# Substitutions in a minibinder against a bacterial hydrogenase maturation protease

The binder covered a mostly helical surface of a bacterial hydrogenase maturation protease, where exposed hydrophobic side chains lay among polar and charged ones. All structures and binding changes described here were computed from modelled interfaces, and none was measured.

Target sequence: MKTLLLGMGNPILCDDAVGVRLASTIGEALQACDDVDVVAECSVGGLNLLDVIAGYDRLIVFDSIKTPGGVPATWYRFDSTSLRETMNLNNVHDINFATALELGRRMGIKLPAEADIHIFAVEVSDNLTFSTALSPALEEAFSEYAAEIQAEVEGLLGQPPREPYDASLAPPRNALAAEASGKRGSQPTT

Starting binder sequence (66 residues): GAERVRREFARIIDGADPRARVALDWAFDNPEEFPDLRQLQEVFYELVKGLLTEEQQRQIRAVMAQ

Predicted starting complex, target first:
Amino acid sequence: MKTLLLGMGNPILCDDAVGVRLASTIGEALQACDDVDVVAECSVGGLNLLDVIAGYDRLIVFDSIKTPGGVPATWYRFDSTSLRETMNLNNVHDINFATALELGRRMGIKLPAEADIHIFAVEVSDNLTFSTALSPALEEAFSEYAAEIQAEVEGLLGQPPREPYDASLAPPRNALAAEASGKRGSQPTT
Amino acid sequence: GAERVRREFARIIDGADPRARVALDWAFDNPEEFPDLRQLQEVFYELVKGLLTEEQQRQIRAVMAQ
């Protein structure tokens, strides 16, 4: 079983780079794992992205998010179904990702099941300034939220891909969203 | 309108990676997925630009600017 760690974002737009930083940092920590490949900065978008993802059993995405009233450096975890439900976000980046996956499935490309796509999104404060550094809020907290997210990733790597009916055994989304480290509140259904 | 844009995009991507045509047909067959034609064109372009030559990209952007 093969897992892809994928960093999304623009490395020269301040906090928009947080997904790239996370994928790089966590990927280095996991480089001894033969079952894990890392694309820390995906240089292709749109349908070209499918060539990067095709053939993997699990996809773990690191990205940024900006929500009304969001607290910078908190983070959320959700699957590709939840991303589609949150497409009220006017971020073309998110729309293109979800749409590319949908079109890839319609074309018969082997892609991870929706339950095996996990997205970690970090609340940002500044994703508009041209800078290769994160904002002070995200930079000061980086080691803390990166370690928390890495622990979640390691937990996922210890689990086989989920079958559809196992959803009845999953904890309520509120229980997963309850953690102070940002594991709560990002799921639109909670 | 939208039918003119669809025809122009189809002509420009003729002979490109077949995935570009799949994206074109999906976008224009599902206009309700977009708030307006401008957003439809932007999403389409972002989905396919990596499949296109630089000349095709310029031609698509020229249609979008009309």

The target surface had two parts, one around G46, L47, N48 and D51 and the other a helical stretch from I95 to M107. From the starting binder's second helix, R19 formed a salt bridge with target D51, hydrogen-bonded to the backbone of target L47 and lay against M107. Binder V22 also met M107, and binder W26 rested on T99 and L103.

In the binder's third helix, V43 contacted target I95, G50 made a backbone hydrogen bond to target N48, and L51 leaned on target L47. The binder had an L47 of its own, which sat against target N96, T99 and A100 and shared a backbone-to-backbone hydrogen bond with target L47.

## 1. A to L at position 27

Modeling suggested that, upon substitution of A to L at position 27, the binder retained its affinity for the target. The alanine, in the second helix, had no steady contact, and the leucine only grazed target T99. Binder W26 gained contacts with target E102 and R106, while binder R19 lost its hydrogen bond to the backbone of target L47. These changes may have offset one another, and the starting design was kept.

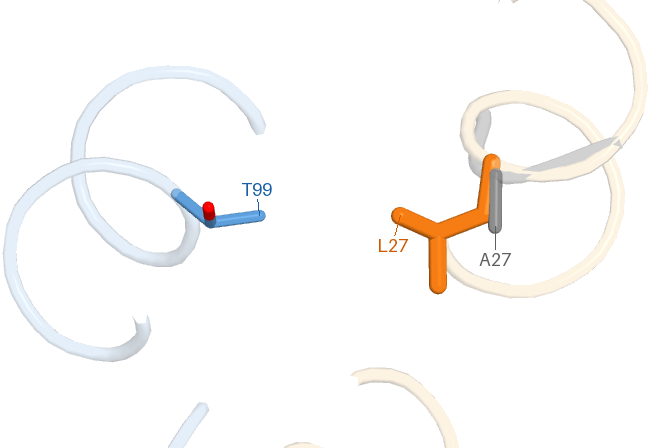
A to L at position 27 near target T99, with the old binder laid onto the new pose (old side chain gray, new side chain orange, target residues blue). The close-ups each come from a single predicted structure, whose polar contacts are dashed; the text goes by what most predictions agree on, which may be fewer bonds.

## 2. L to T at position 47 and L to F at position 51

As a result of substituting L to T at position 47 and L to F at position 51, predicted affinity fell sharply. The two leucines had supplied much of the third helix's hydrophobic contact, the first with target N96, T99 and A100 and the second with target L47. The variant could not be placed reliably on the target. Threonine is shorter and less favorable in helices, and phenylalanine is bulkier, so either could have spoiled the fit. Neither was kept.

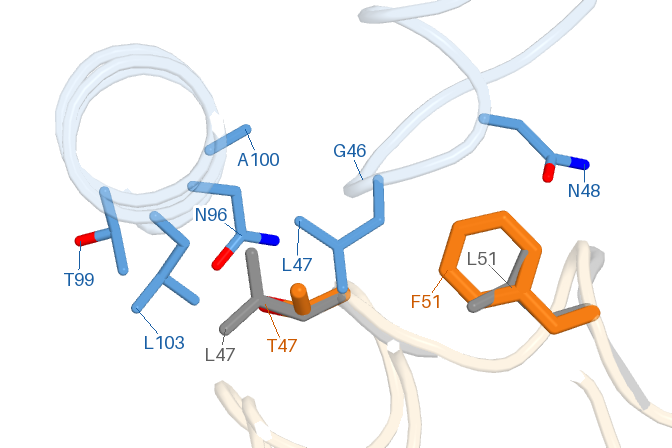
L to T at position 47 and L to F at position 51, laid onto the earlier design's pose, with target G46, L47, N48, N96, T99, A100 and L103.

## 3. V to F at position 22 and E to N at position 46

The binder bearing V to F at position 22 and E to N at position 46 was predicted to outperform the best design so far. The valine had reached only target M107, whereas the phenylalanine also met R106. An aromatic ring can lie well against both methionine and the long side chain of arginine. In the third helix, the glutamate had brushed target G45, G46, V92 and N96, and the asparagine brushed only G46 and N96. The contributions of the two substitutions could not be separated, and both were carried forward.

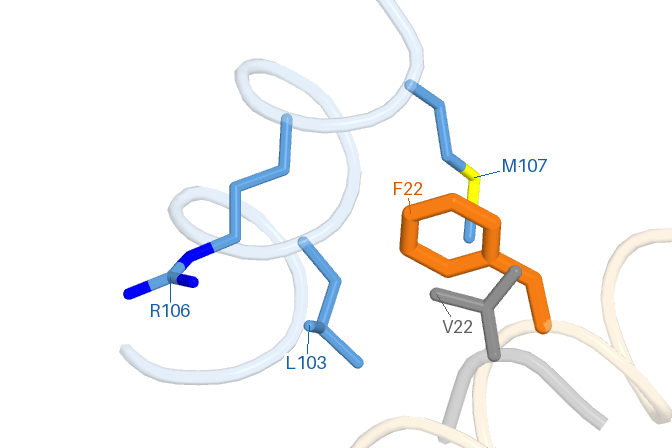
V to F at position 22, with target L103, R106 and M107.

## 4. L to N at position 47

Modeling suggested that substitution of L to N at position 47 raised affinity for the target. The leucine had rested on target T99 and A100. The asparagine sat against G46 and A100, kept the backbone bond with target L47, and added hydrogen bonds to the backbone of N96 and A100. A small amide probably suited this site because it could pair with main-chain groups that a hydrocarbon side chain could only cover.

Elsewhere, binder F22 and A23 gained contact with target L103, and binder W26 with E102, although binder R19 lost its hydrogen bond to the backbone of target L47. The substitution was carried forward.

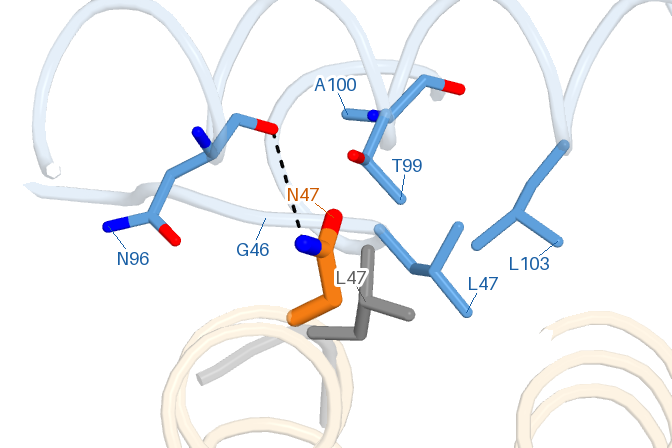
L to N at position 47, with target G46, L47, N96, T99, A100 and L103.

## 5. E to D at position 32 and N to Q at position 47

With E to D at position 32 and N to Q at position 47, predicted affinity held. Position 32 lay in a loop and made no steady target contact with either residue. The glutamine preserved the hydrogen bonds to the backbone of target L47, N96 and A100, and traded contact with G46 for T99 and L103. Binder A23 lost its contact with L103. The site thus appeared to tolerate a longer amide, but the best design so far was unchanged.

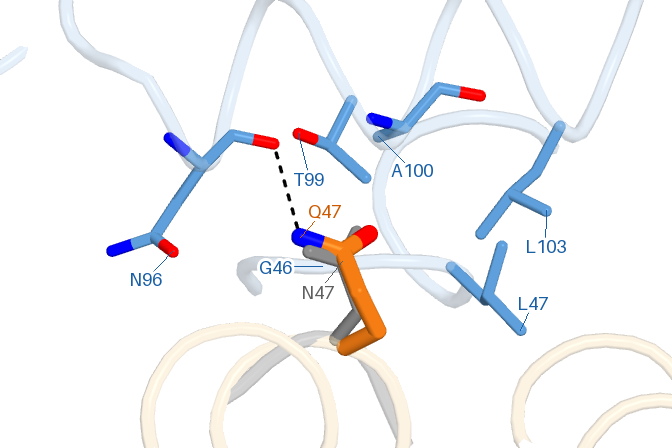
N to Q at position 47, with target G46, L47, N96, T99, A100 and L103.

## 6. A to L at position 27

The binder bearing A to L at position 27, now alongside F22, N46 and N47, surpassed the best design so far in predicted affinity. As in step 1, the leucine made only glancing contact with target T99, where the alanine had made no steady contact. This time, however, binder F34, in a loop, came to rest on target I95. The benefit may therefore have been indirect, and its absence in step 1 suggested that it depended on the surrounding sequence. The leucine was carried forward.

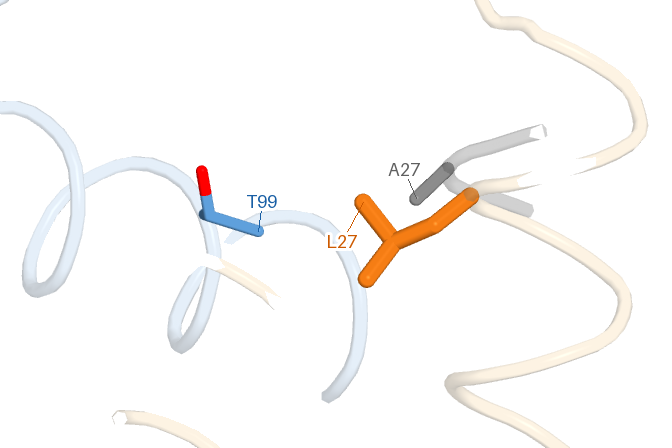
A to L at position 27, with target T99.

## 7. F to E at position 22

Modeling suggested that, upon substitution of F to E at position 22, the binder lost much of its affinity. The ring had spanned target L103, R106 and M107, but the glutamate contacted only M107 and formed no salt bridge with R106. Binder V43 also lost contact with target I95, and binder N47 its hydrogen bond to A100. A carboxylate was probably a poor cover for this largely nonpolar patch, so F22 was retained.

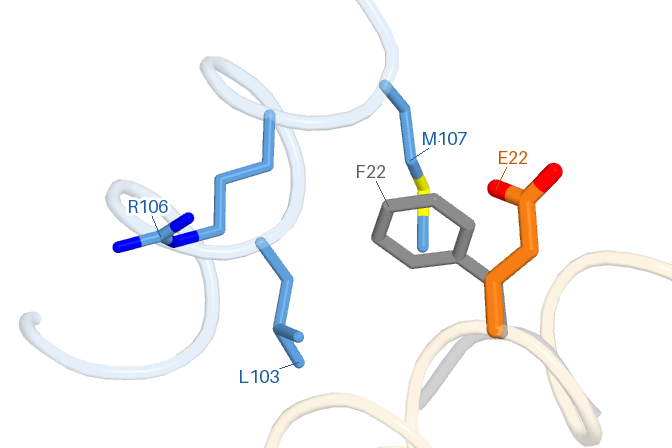
F to E at position 22, with target L103, R106 and M107.

## 8. R to M at position 19 and A to G at position 23

As a result of substituting R to M at position 19 and A to G at position 23, computed affinity dropped steeply. No dependable binding pose emerged. Methionine could not reproduce the arginine's salt bridge with target D51, while glycine removed the methyl group that had met target L103 and may have loosened the helix. Either could have been responsible, and both were discarded.

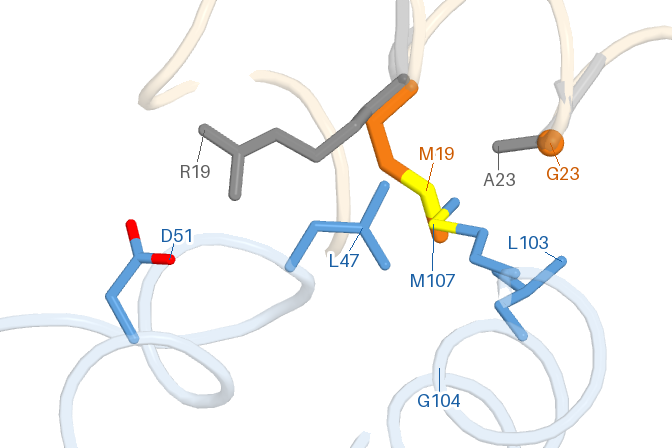
R to M at position 19 and A to G at position 23, laid onto the earlier design's pose, with target L47, D51, L103, G104 and M107.

## 9. R to N at position 19

The binder bearing R to N at position 19 was predicted to underperform the best design so far. The asparagine still contacted target M107, but the salt bridge with D51 was gone. Binder G50 regained a backbone hydrogen bond to target N48, which apparently did not compensate. This single substitution pointed to the value of a long, positively charged side chain here, and R19 stayed.

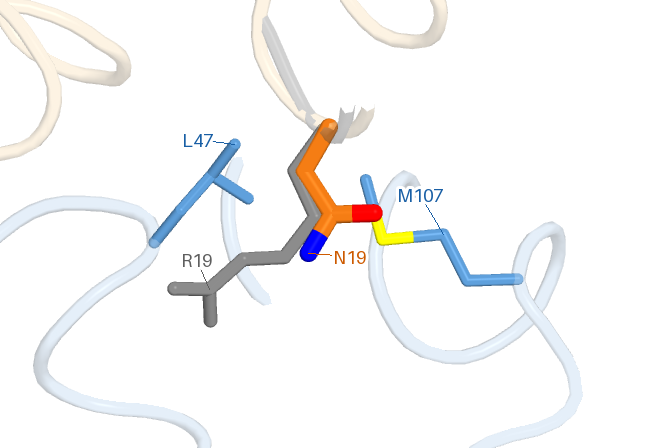
R to N at position 19, with the old binder laid onto the new pose and target L47 and M107 drawn.

## 10. E to L at position 42

Modeling suggested that substitution of E to L at position 42 lowered affinity. Both residues, in the third helix, only skimmed target N96, so the contacts did not explain the loss. The glutamate was kept.

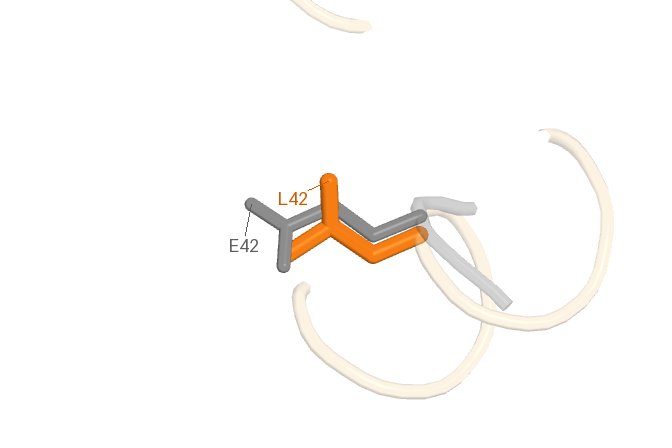
Close-up of E to L at position 42, with no target residue near enough to be drawn.

## 11. N to G at position 47 and L to A at position 51

With N to G at position 47 and L to A at position 51, predicted affinity decreased greatly. The variant's position on the target was uncertain. Glycine removed the amide that had bonded to the backbone of target A100, and alanine removed most of the side chain that had covered target L47. The third helix probably had too little left to hold it in place, although the two effects were not isolated. Neither substitution was adopted.

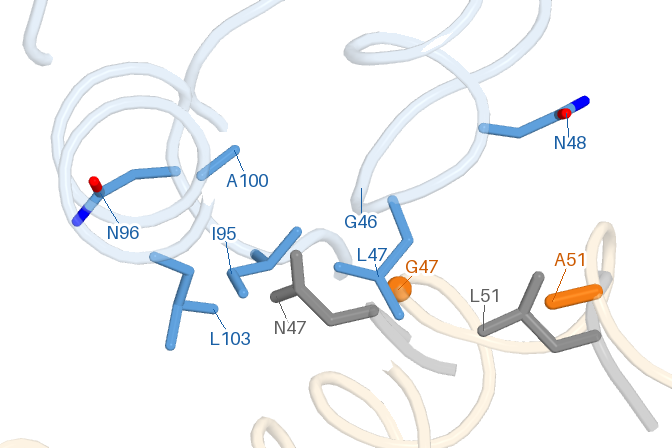
N to G at position 47 and L to A at position 51, with target G46, L47, N48, I95, N96, A100 and L103.

## 12. A to L at position 23

The binder bearing A to L at position 23 fell far short of the best design so far in predicted affinity. The leucine kept the alanine's contact with target L103 and also reached target L47. Binder R19 regained its bond to the backbone of target L47, and binder W26 its contact with T99. However, binder F22 lost contact with target R106, binder N46 lost contact with N96, and binder N47 no longer bonded to A100. The added bulk probably shifted both helices from a better fit, and A23 was retained.

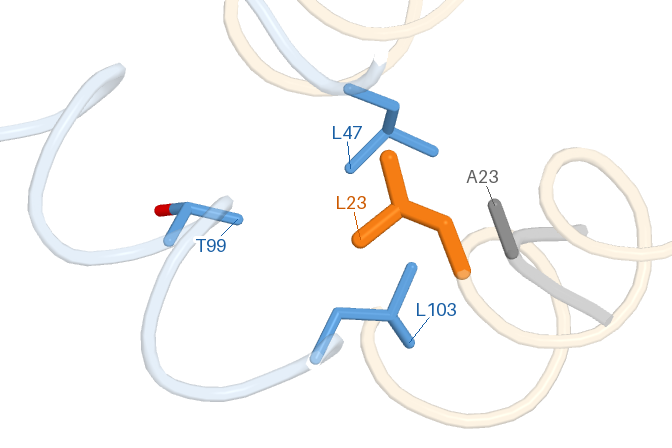
A to L at position 23, with target L47, T99 and L103.

## 13. N to H at position 47

Modeling suggested that, upon substitution of N to H at position 47, the binder suffered a large loss of affinity. No convincing pose was found. Histidine can form hydrogen bonds, but its rigid ring may not have fitted between target G46 and A100, at a site that had accommodated leucine, asparagine and glutamine. N47 was kept.

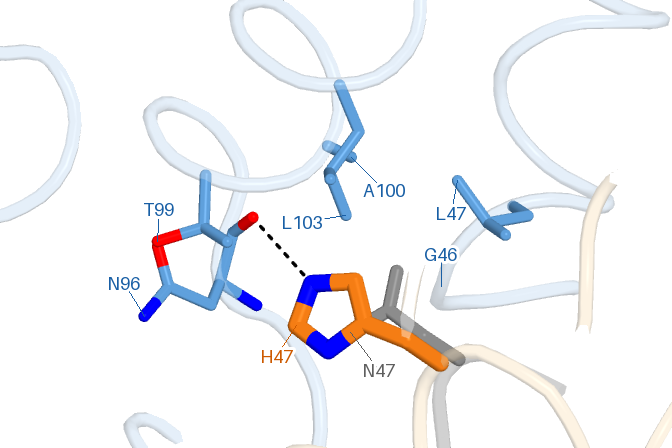
N to H at position 47, with target G46, L47, N96, T99, A100 and L103.

## 14. R to Q at position 19 and L to H at position 27

As a result of substituting R to Q at position 19 and L to H at position 27, predicted affinity declined markedly. The variant had no trustworthy pose. Glutamine lacked the charge needed to pair with target D51, and histidine put a polar ring in place of the leucine near target T99. Losing the salt bridge had been costly in step 9, but its share here was unknown. Both substitutions were set aside.

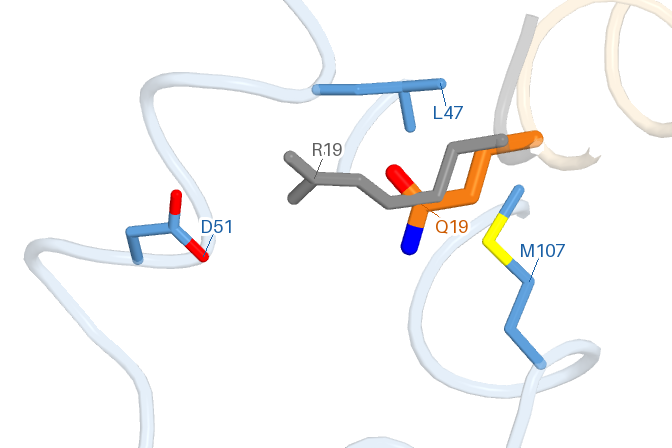
R to Q at position 19, with target L47, D51 and M107.

## 15. F to D at position 34

The binder bearing F to D at position 34 was expected to bind less well than the best design so far. The phenylalanine had reached from its loop to target I95, whereas the aspartate made no steady target contact. Binder N47 gained contact with target T99, but this seemingly did not make up for the lost hydrophobic cover. F34 was retained.

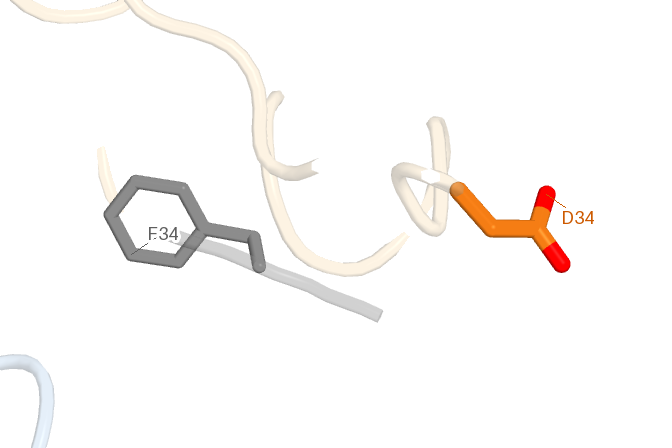
F to D at position 34, with the old binder laid onto the new pose and no target residue near enough to be drawn.

## The best design and what the target favored

The best design overall came from step 6 and carried V to F at position 22, A to L at position 27, E to N at position 46 and L to N at position 47. It had a confidently modelled interface and was predicted to bind far better than the starting design.

Final binder sequence: GAERVRREFARIIDGADPRARFALDWLFDNPEEFPDLRQLQEVFYNNVKGLLTEEQQRQIRAVMAQ

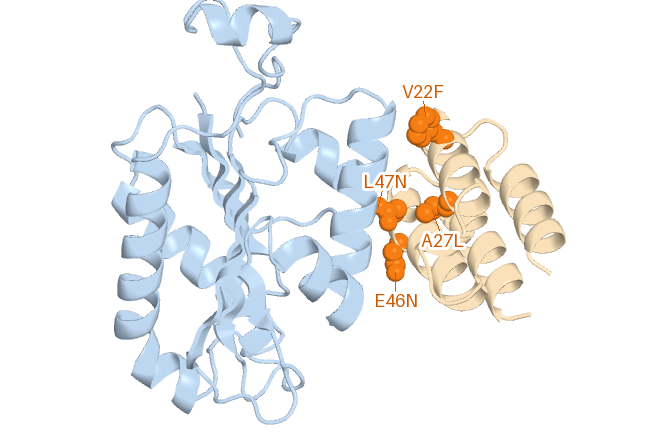
The whole final complex, with the target pale blue, the binder pale orange and the side chains that differ from the start shown as orange spheres.

The predictions favored broad hydrophobic cover of the target's helical stretch. Binder F22 and W26 together covered target E102, L103, R106 and M107, binder F34 and V43 covered I95, and binder L51 covered target L47. Leucine at position 27 helped only in the later sequence context. Position 23, facing target L103, was best left as a small alanine.

Two polar features complemented this cover: an arginine at position 19 to pair with target D51, and an amide at position 47 to hydrogen-bond with the backbone of target A100. Asparagine filled the latter role, and glutamine appeared comparable.

The predictions disfavored acidic residues at positions 22 and 34, loss of the positive charge at 19, leucine at 23 and histidine at 47. Leucine at 42 was also unfavorable, for no evident reason. Both variants that changed positions 47 and 51 together were predicted to bind far more weakly.